Nanobody variants against an anti-sigma factor antagonist

The target is the anti-sigma factor antagonist from Candidatus Omnitrophota.

Target sequence: MHVAITEHSGVTVINIKGDIDINNSPEMKKFFDQVVREKRDKVLINLELVDYVDSSGLATLVEIYKKLRVYGGKLKLAKLSLKVKGLFEITKLNKLFDIVETESELYNFS

Starting nanobody, numbered sequentially along the chain: EVQLVESGGGLVQAGGSLRLSCVASGITLSGGLMAWYRQPPGNERDWVATIIGDATVYADSVKGRFTVSRDNAKNTLYLQMNSLEPEDTATYYCWDVNHQIWGQGTLVTVSS

Structure prediction before any mutation:
Amino acid sequence: MHVAITEHSGVTVINIKGDIDINNSPEMKKFFDQVVREKRDKVLINLELVDYVDSSGLATLVEIYKKLRVYGGKLKLAKLSLKVKGLFEITKLNKLFDIVETESELYNFS
Amino acid sequence: EVQLVESGGGLVQAGGSLRLSCVASGITLSGGLMAWYRQPPGNERDWVATIIGDATVYADSVKGRFTVSRDNAKNTLYLQMNSLEPEDTATYYCWDVNHQIWGQGTLVTVSS
Repeated sequence: MHVAITEHSGVTVINIKGDIDINNSPEMKKFFDQVVREKRDKVLINLELVDYVDSSGLATLVEIYKKLRVYGGKLKLAKLSLKVKGLFEITKLNKLFDIVETESELYNFS
Repeated sequence: EVQLVESGGGLVQAGGSLRLSCVASGITLSGGLMAWYRQPPGNERDWVATIIGDATVYADSVKGRFTVSRDNAKNTLYLQMNSLEPEDTATYYCWDVNHQIWGQGTLVTVSS
């Protein structure tokens, strides 16, 4: 698993490549905690290169969502693969997150 | 072998309450992704609620009436059902997403 943090138009972009599972979710959490500690108010997690997420990975995503909300931060998840999207839909976690697909949606945090 | 066993179903009058339990064996539920589904008579299974970590999500039809909780020491998932209505009549199932295991179900009948 690879994580890279970039900036785009005032949005903090967390780019993840590879599968997210119990073996690497703690590493991903370290990056998420840094973003929260810096009080970033607009966070986009790019999942385009992620083909698999287990329950540990899902829990870590829910955790950053909750932590951001404490100080009014906003979270988007972007470009879920069909497999990951299916998991979100069957578990109804898609109702928790702001999930975006198109370029026009990525950076417009209103 | 991994099993989920639901219990606590029964007959209850409208406006009443029930608490369902889902006991896991052969796996640990701690921190995992679990869900409750229900199957009304003659219909397909409908989603009721999802829990992961401390986060919960509910179907609109049960929001404010049902509460999911987890007791990790007892390896048990709970569904507290309040203000029950006849349309809540169904067989209720718990589902472990990671292991893709369903329980056998527990019947809830709500009379008017």

All structures and outcomes here are computed predictions, and none has been tested experimentally.

1. The first variant gives the binder tyrosine in place of Ile52 in CDR2 and histidine in place of Asn98 in CDR3. Predicted binding is weaker. Ile52 lies against the target's helical Ser55, Leu58, Ala59 and Val62, and Asn98 also meets Ser55, but the variant cannot be placed reliably. The rings may be too bulky here, though either could be responsible.

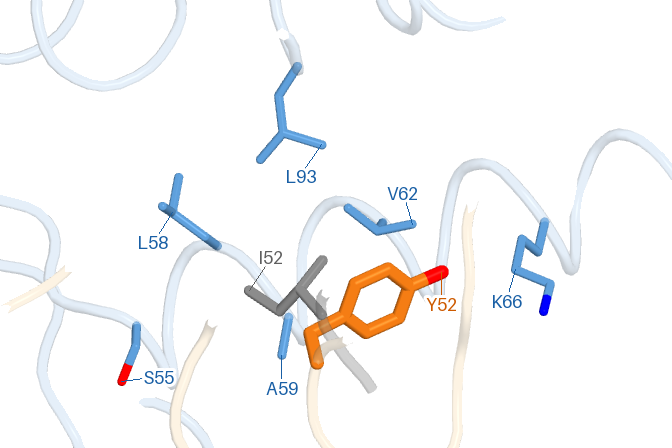
Tyrosine in place of Ile52 near target Ser55, Leu58, Ala59 and Val62, with the old side chain gray, the new one orange and target residues blue. Each close-up shows one of several predicted models, with close polar atoms joined by dashes; the text follows the consensus of the predictions, so the two can differ.

2. With glycine in place of Ile52 and threonine in place of Asn98, the modelled interface deteriorates. No dependable binding geometry emerges. Glycine would leave the largely nonpolar patch around target Leu58 uncovered, a plausible cost that cannot be separated from the threonine's effect. The starting sequence remains the working design.

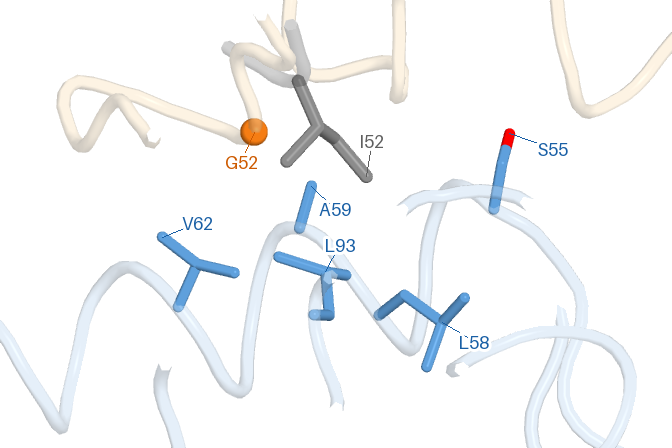
Glycine in place of Ile52, with target Ser55, Leu58, Ala59 and Val62.

3. Leucine goes in place of both Ile52 and Gly53, and predicted binding is stronger. Leu52 gives up target Ser55 but keeps Leu58, Ala59 and Val62, while Leu53 reaches Ala59, where glycine made no lasting contact. Covering more of the helix with nonpolar side chains probably helps. This becomes the working design.

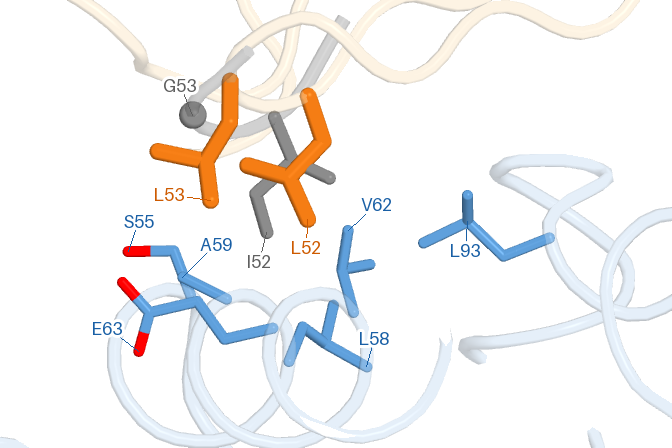
Leucines in place of Ile52 and Gly53, beside target Leu58, Ala59, Val62 and Glu63.

4. Next come tyrosine in place of Leu52, isoleucine in place of Leu53 and aspartate in place of Asn98. The modelled interface deteriorates sharply. In the working design, the leucines rest on the target helix and Asn98 hydrogen-bonds to target Ser55. The variant's position is uncertain, so extra bulk, altered branching and the new charge all remain possible causes.

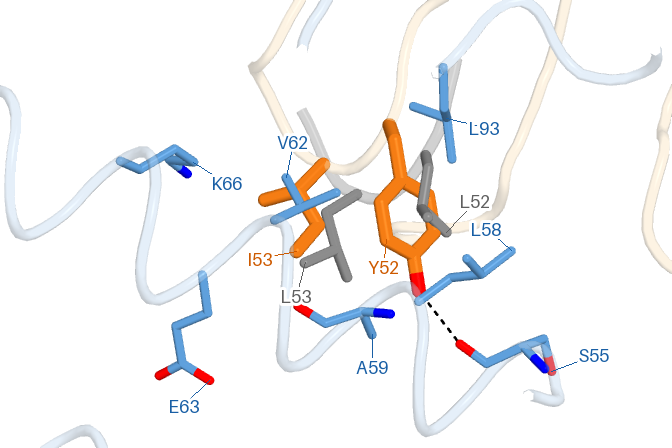
Tyrosine in place of Leu52 and isoleucine in place of Leu53, with target Leu58, Ala59 and Val62.

5. Arginine in place of Ser30, in CDR1, leaves predicted binding about the same. Neither side chain holds a contact with the target, which probably explains the indifference. The working design keeps serine.

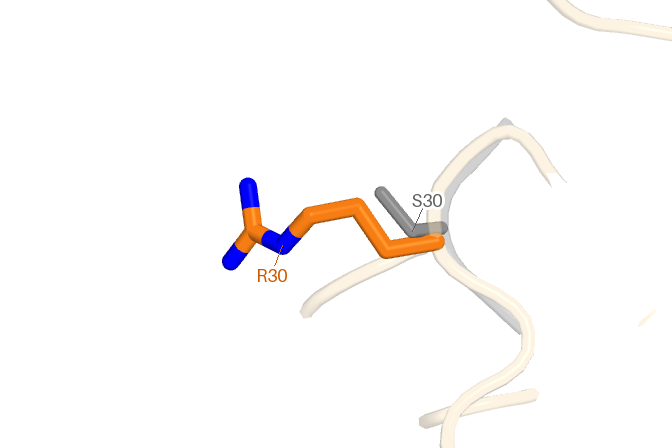
Arginine in place of Ser30, with no target residue near enough to draw.

6. This variant has tyrosine in place of Leu33, in CDR1, and phenylalanine in place of Leu52. Predicted binding weakens. Leu33 normally meets target Thr91, and Leu52 the patch around Leu58, but with the aromatics there is no trustworthy arrangement to inspect. Since phenylalanine is also hydrophobic, shape may be the difficulty, or the cost may lie with Tyr33.

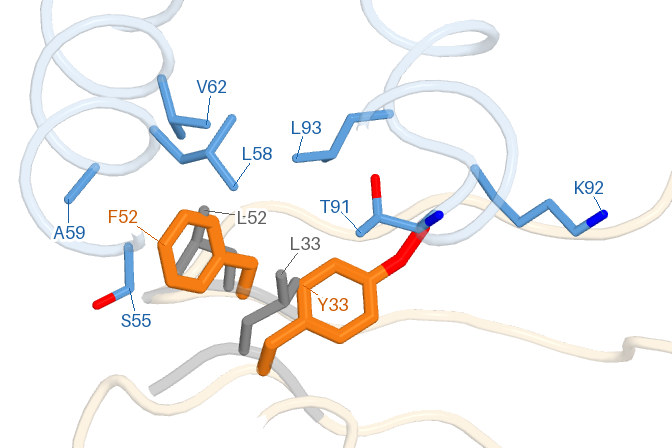
Phenylalanine in place of Leu52 and tyrosine in place of Leu33, near target Leu58, Ala59, Val62 and Thr91.

7. With serine in place of Thr50, in CDR2, and threonine in place of Asn98, the modelled interface deteriorates. Ser50 preserves the hydrogen bond to the backbone of target Thr91 but, lacking threonine's methyl group, loses the packing against that residue. Thr98 touches target Ser55 without asparagine's hydrogen bond. Either change could contribute.

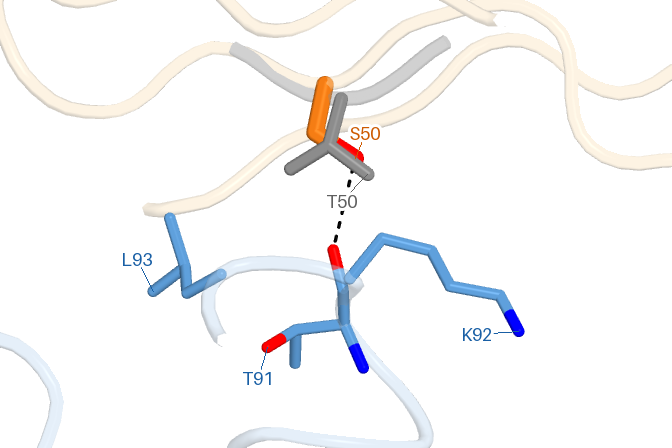
Serine in place of Thr50, beside target Thr91, Lys92 and Leu93.

8. Phenylalanine in place of Leu33 and proline in place of Val97, in CDR3, make predicted binding much weaker. Both original residues contact target Thr91, the valine only lightly, and the variant finds no convincing placement. The ring might crowd this spot, or proline might distort the loop.

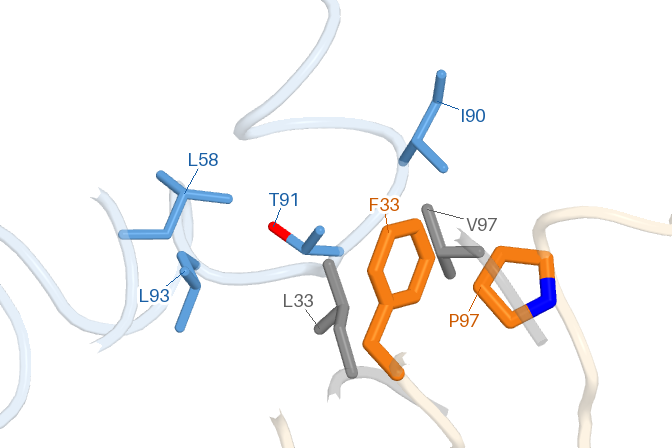
Phenylalanine in place of Leu33 and proline in place of Val97, with target Leu58, Ile90, Thr91 and Leu93.

9. Glutamate goes in place of Asp54, in CDR2, and the modelled interface is essentially unchanged. Both acids form a salt bridge with target Lys66, whose flexible side chain presumably accommodates either length. Aspartate stays.

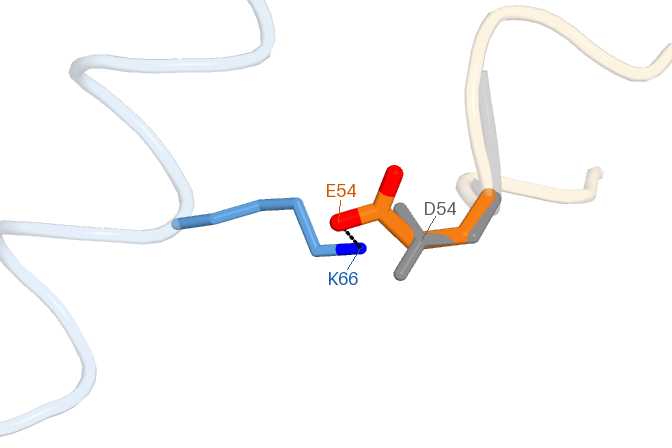
Glutamate in place of Asp54, with target Lys66.

10. Tyrosine in place of Leu52 is paired with aspartate in place of Asn98. Predicted binding is far weaker. Leu52's helix contacts and Asn98's hydrogen bond to target Ser55 give way to a poorly defined complex. Leu53 is intact this time, so the pair is damaging even without the isoleucine of variant 4, though their individual shares are unknown.

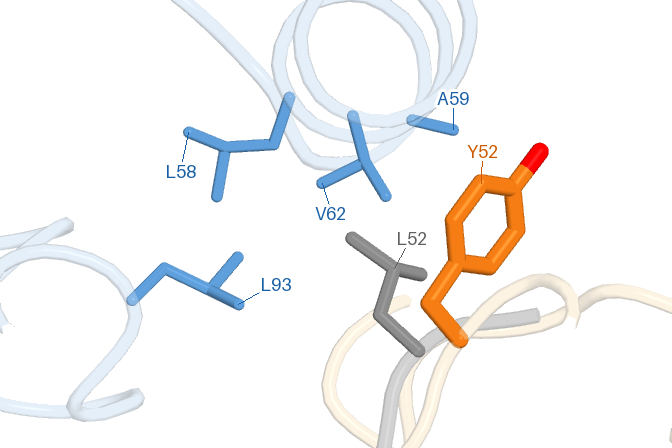
Tyrosine in place of Leu52, near target Leu58, Ala59, Val62 and Leu93.

11. Here the binder takes arginine in place of Ser30 and isoleucine in place of both Thr56 and Val97. The modelled interface improves. Ile97 settles against target Thr91, which valine only grazed, while binder positions 30 and 56 have no persistent contact before or after. The extra carbon at 97 is the likeliest explanation, although it is not tested alone. All three enter the working design.

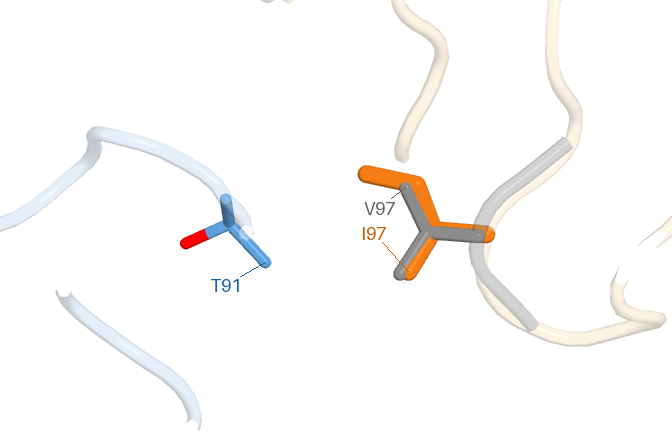
Isoleucine in place of Val97, beside target Thr91.

12. With isoleucine in place of Thr50, asparagine in place of Asp54 and glutamine in place of Asn98, predicted binding is much weaker. The original residues make polar links to the target's Thr91 backbone, Lys66 and Ser55, respectively. The variant cannot be positioned with confidence, but losing both the hydroxyl at 50 and the charge at 54 is a reasonable explanation.

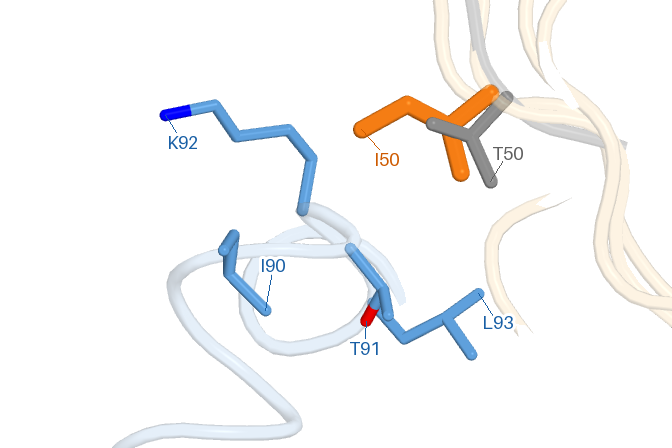
Isoleucine in place of Thr50, with the variant laid onto the earlier design's pose near target Ile90, Thr91, Lys92 and Leu93.

13. Alanine in place of Asn98 strengthens predicted binding. The hydrogen bond to target Ser55 disappears, leaving only a glancing contact, so the contacts do not explain the gain. Perhaps that bond never repaid the cost of taking the amide out of water. Ala98 is carried forward.

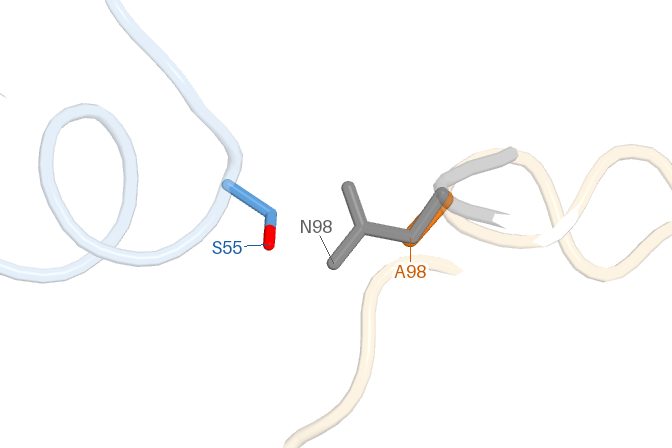
Alanine in place of Asn98, with target Ser55.

14. Serine goes in place of Thr28, in CDR1, and asparagine in place of Gln100, in CDR3. The modelled interface improves. Neither position engages the target consistently before or after, so there is no evident structural reason. The working design adopts both replacements.

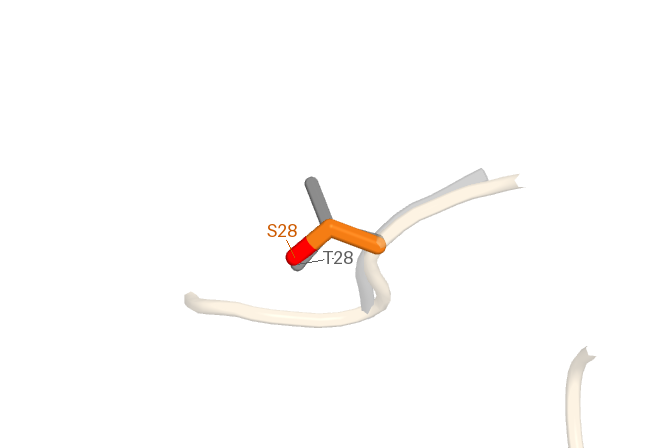
Serine in place of Thr28, with no target residue close enough to show.

15. With serine in place of both Ile97 and Ala98, the modelled interface deteriorates markedly. Ser97 loses hold of target Thr91, while Ser98 brushes target Ser55 much as alanine did. Binder Leu33 gains contact with Thr91, evidently without compensating. The missing nonpolar bulk at 97 seems the more probable cause.

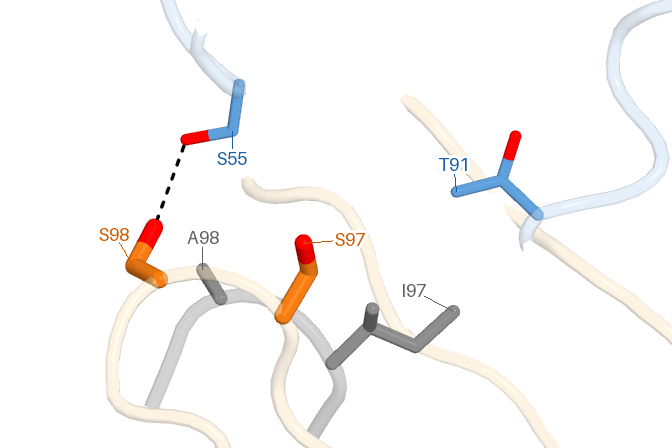
Serines in place of Ile97 and Ala98, near target Ser55 and Thr91.

16. Glycine in place of Leu53 restores the starting residue, and predicted binding is far weaker. By now Leu53 spans target Ala59, Val62 and Glu63, and glycine holds none of them. Binder Leu52 also loses target Val62, and binder Val57 loses target Lys92. This single replacement suggests that Leu53 both covers the helix and steadies the rest of CDR2, and the leucine stays.

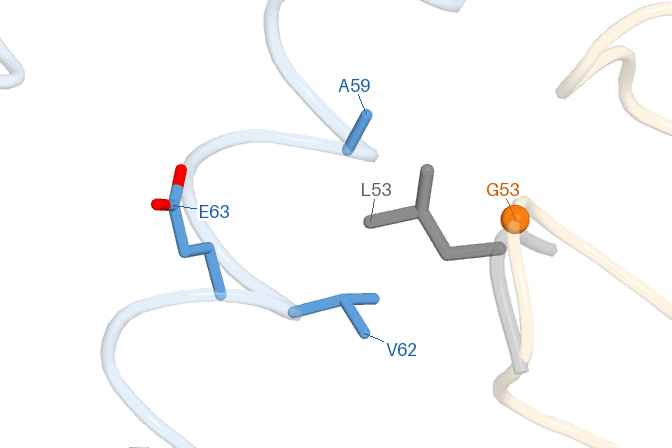
Glycine in place of Leu53, with target Ala59, Val62 and Glu63.

The best design overall is variant 14, with a confidently modelled interface and much stronger predicted binding than the start. It carries Ser28, Arg30, Leu52, Leu53, Ile56, Ile97, Ala98 and Asn100.

Final sequence: EVQLVESGGGLVQAGGSLRLSCVASGISLRGGLMAWYRQPPGNERDWVATILLDAIVYADSVKGRFTVSRDNAKNTLYLQMNSLEPEDTATYYCWDIAHNIWGQGTLVTVSS

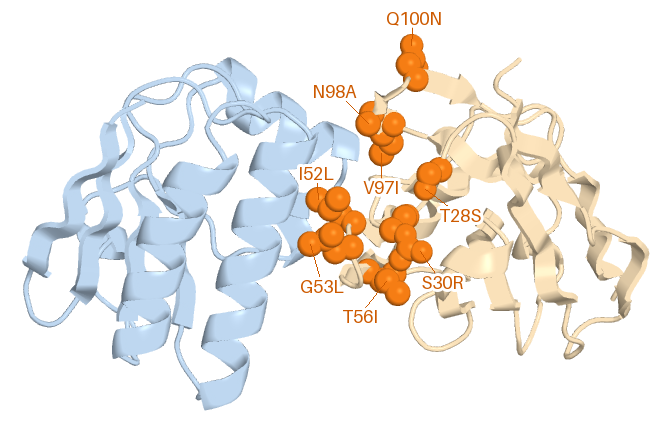
The whole final complex, with the target pale blue, the binder pale orange and side chains that differ from the start as orange spheres.

Against this target, the predictions favor aliphatic side chains on a mostly helical surface, supplied chiefly by CDR2. Binder Leu52 and Leu53 cover target Leu58, Ala59, Val62 and Glu63, with the clearest evidence for Leu53, and binder Ile97 covers target Thr91. The binder's framework Trp47 and CDR2 Val57 both lie against target Lys92 and Lys95, though neither is varied. Among the remaining binder positions, the predictions favor threonine at 50 to bond with the target's Thr91 backbone, either acid at 54 to pair with target Lys66, and alanine over asparagine at 98.

They clearly disfavor glycine at binder position 53. Aromatics at 33 or 52, glycine at 52, serine or isoleucine at 50, a neutral residue at 54, and serine or proline at 97 also look best avoided, with less certainty because each appears only alongside other replacements.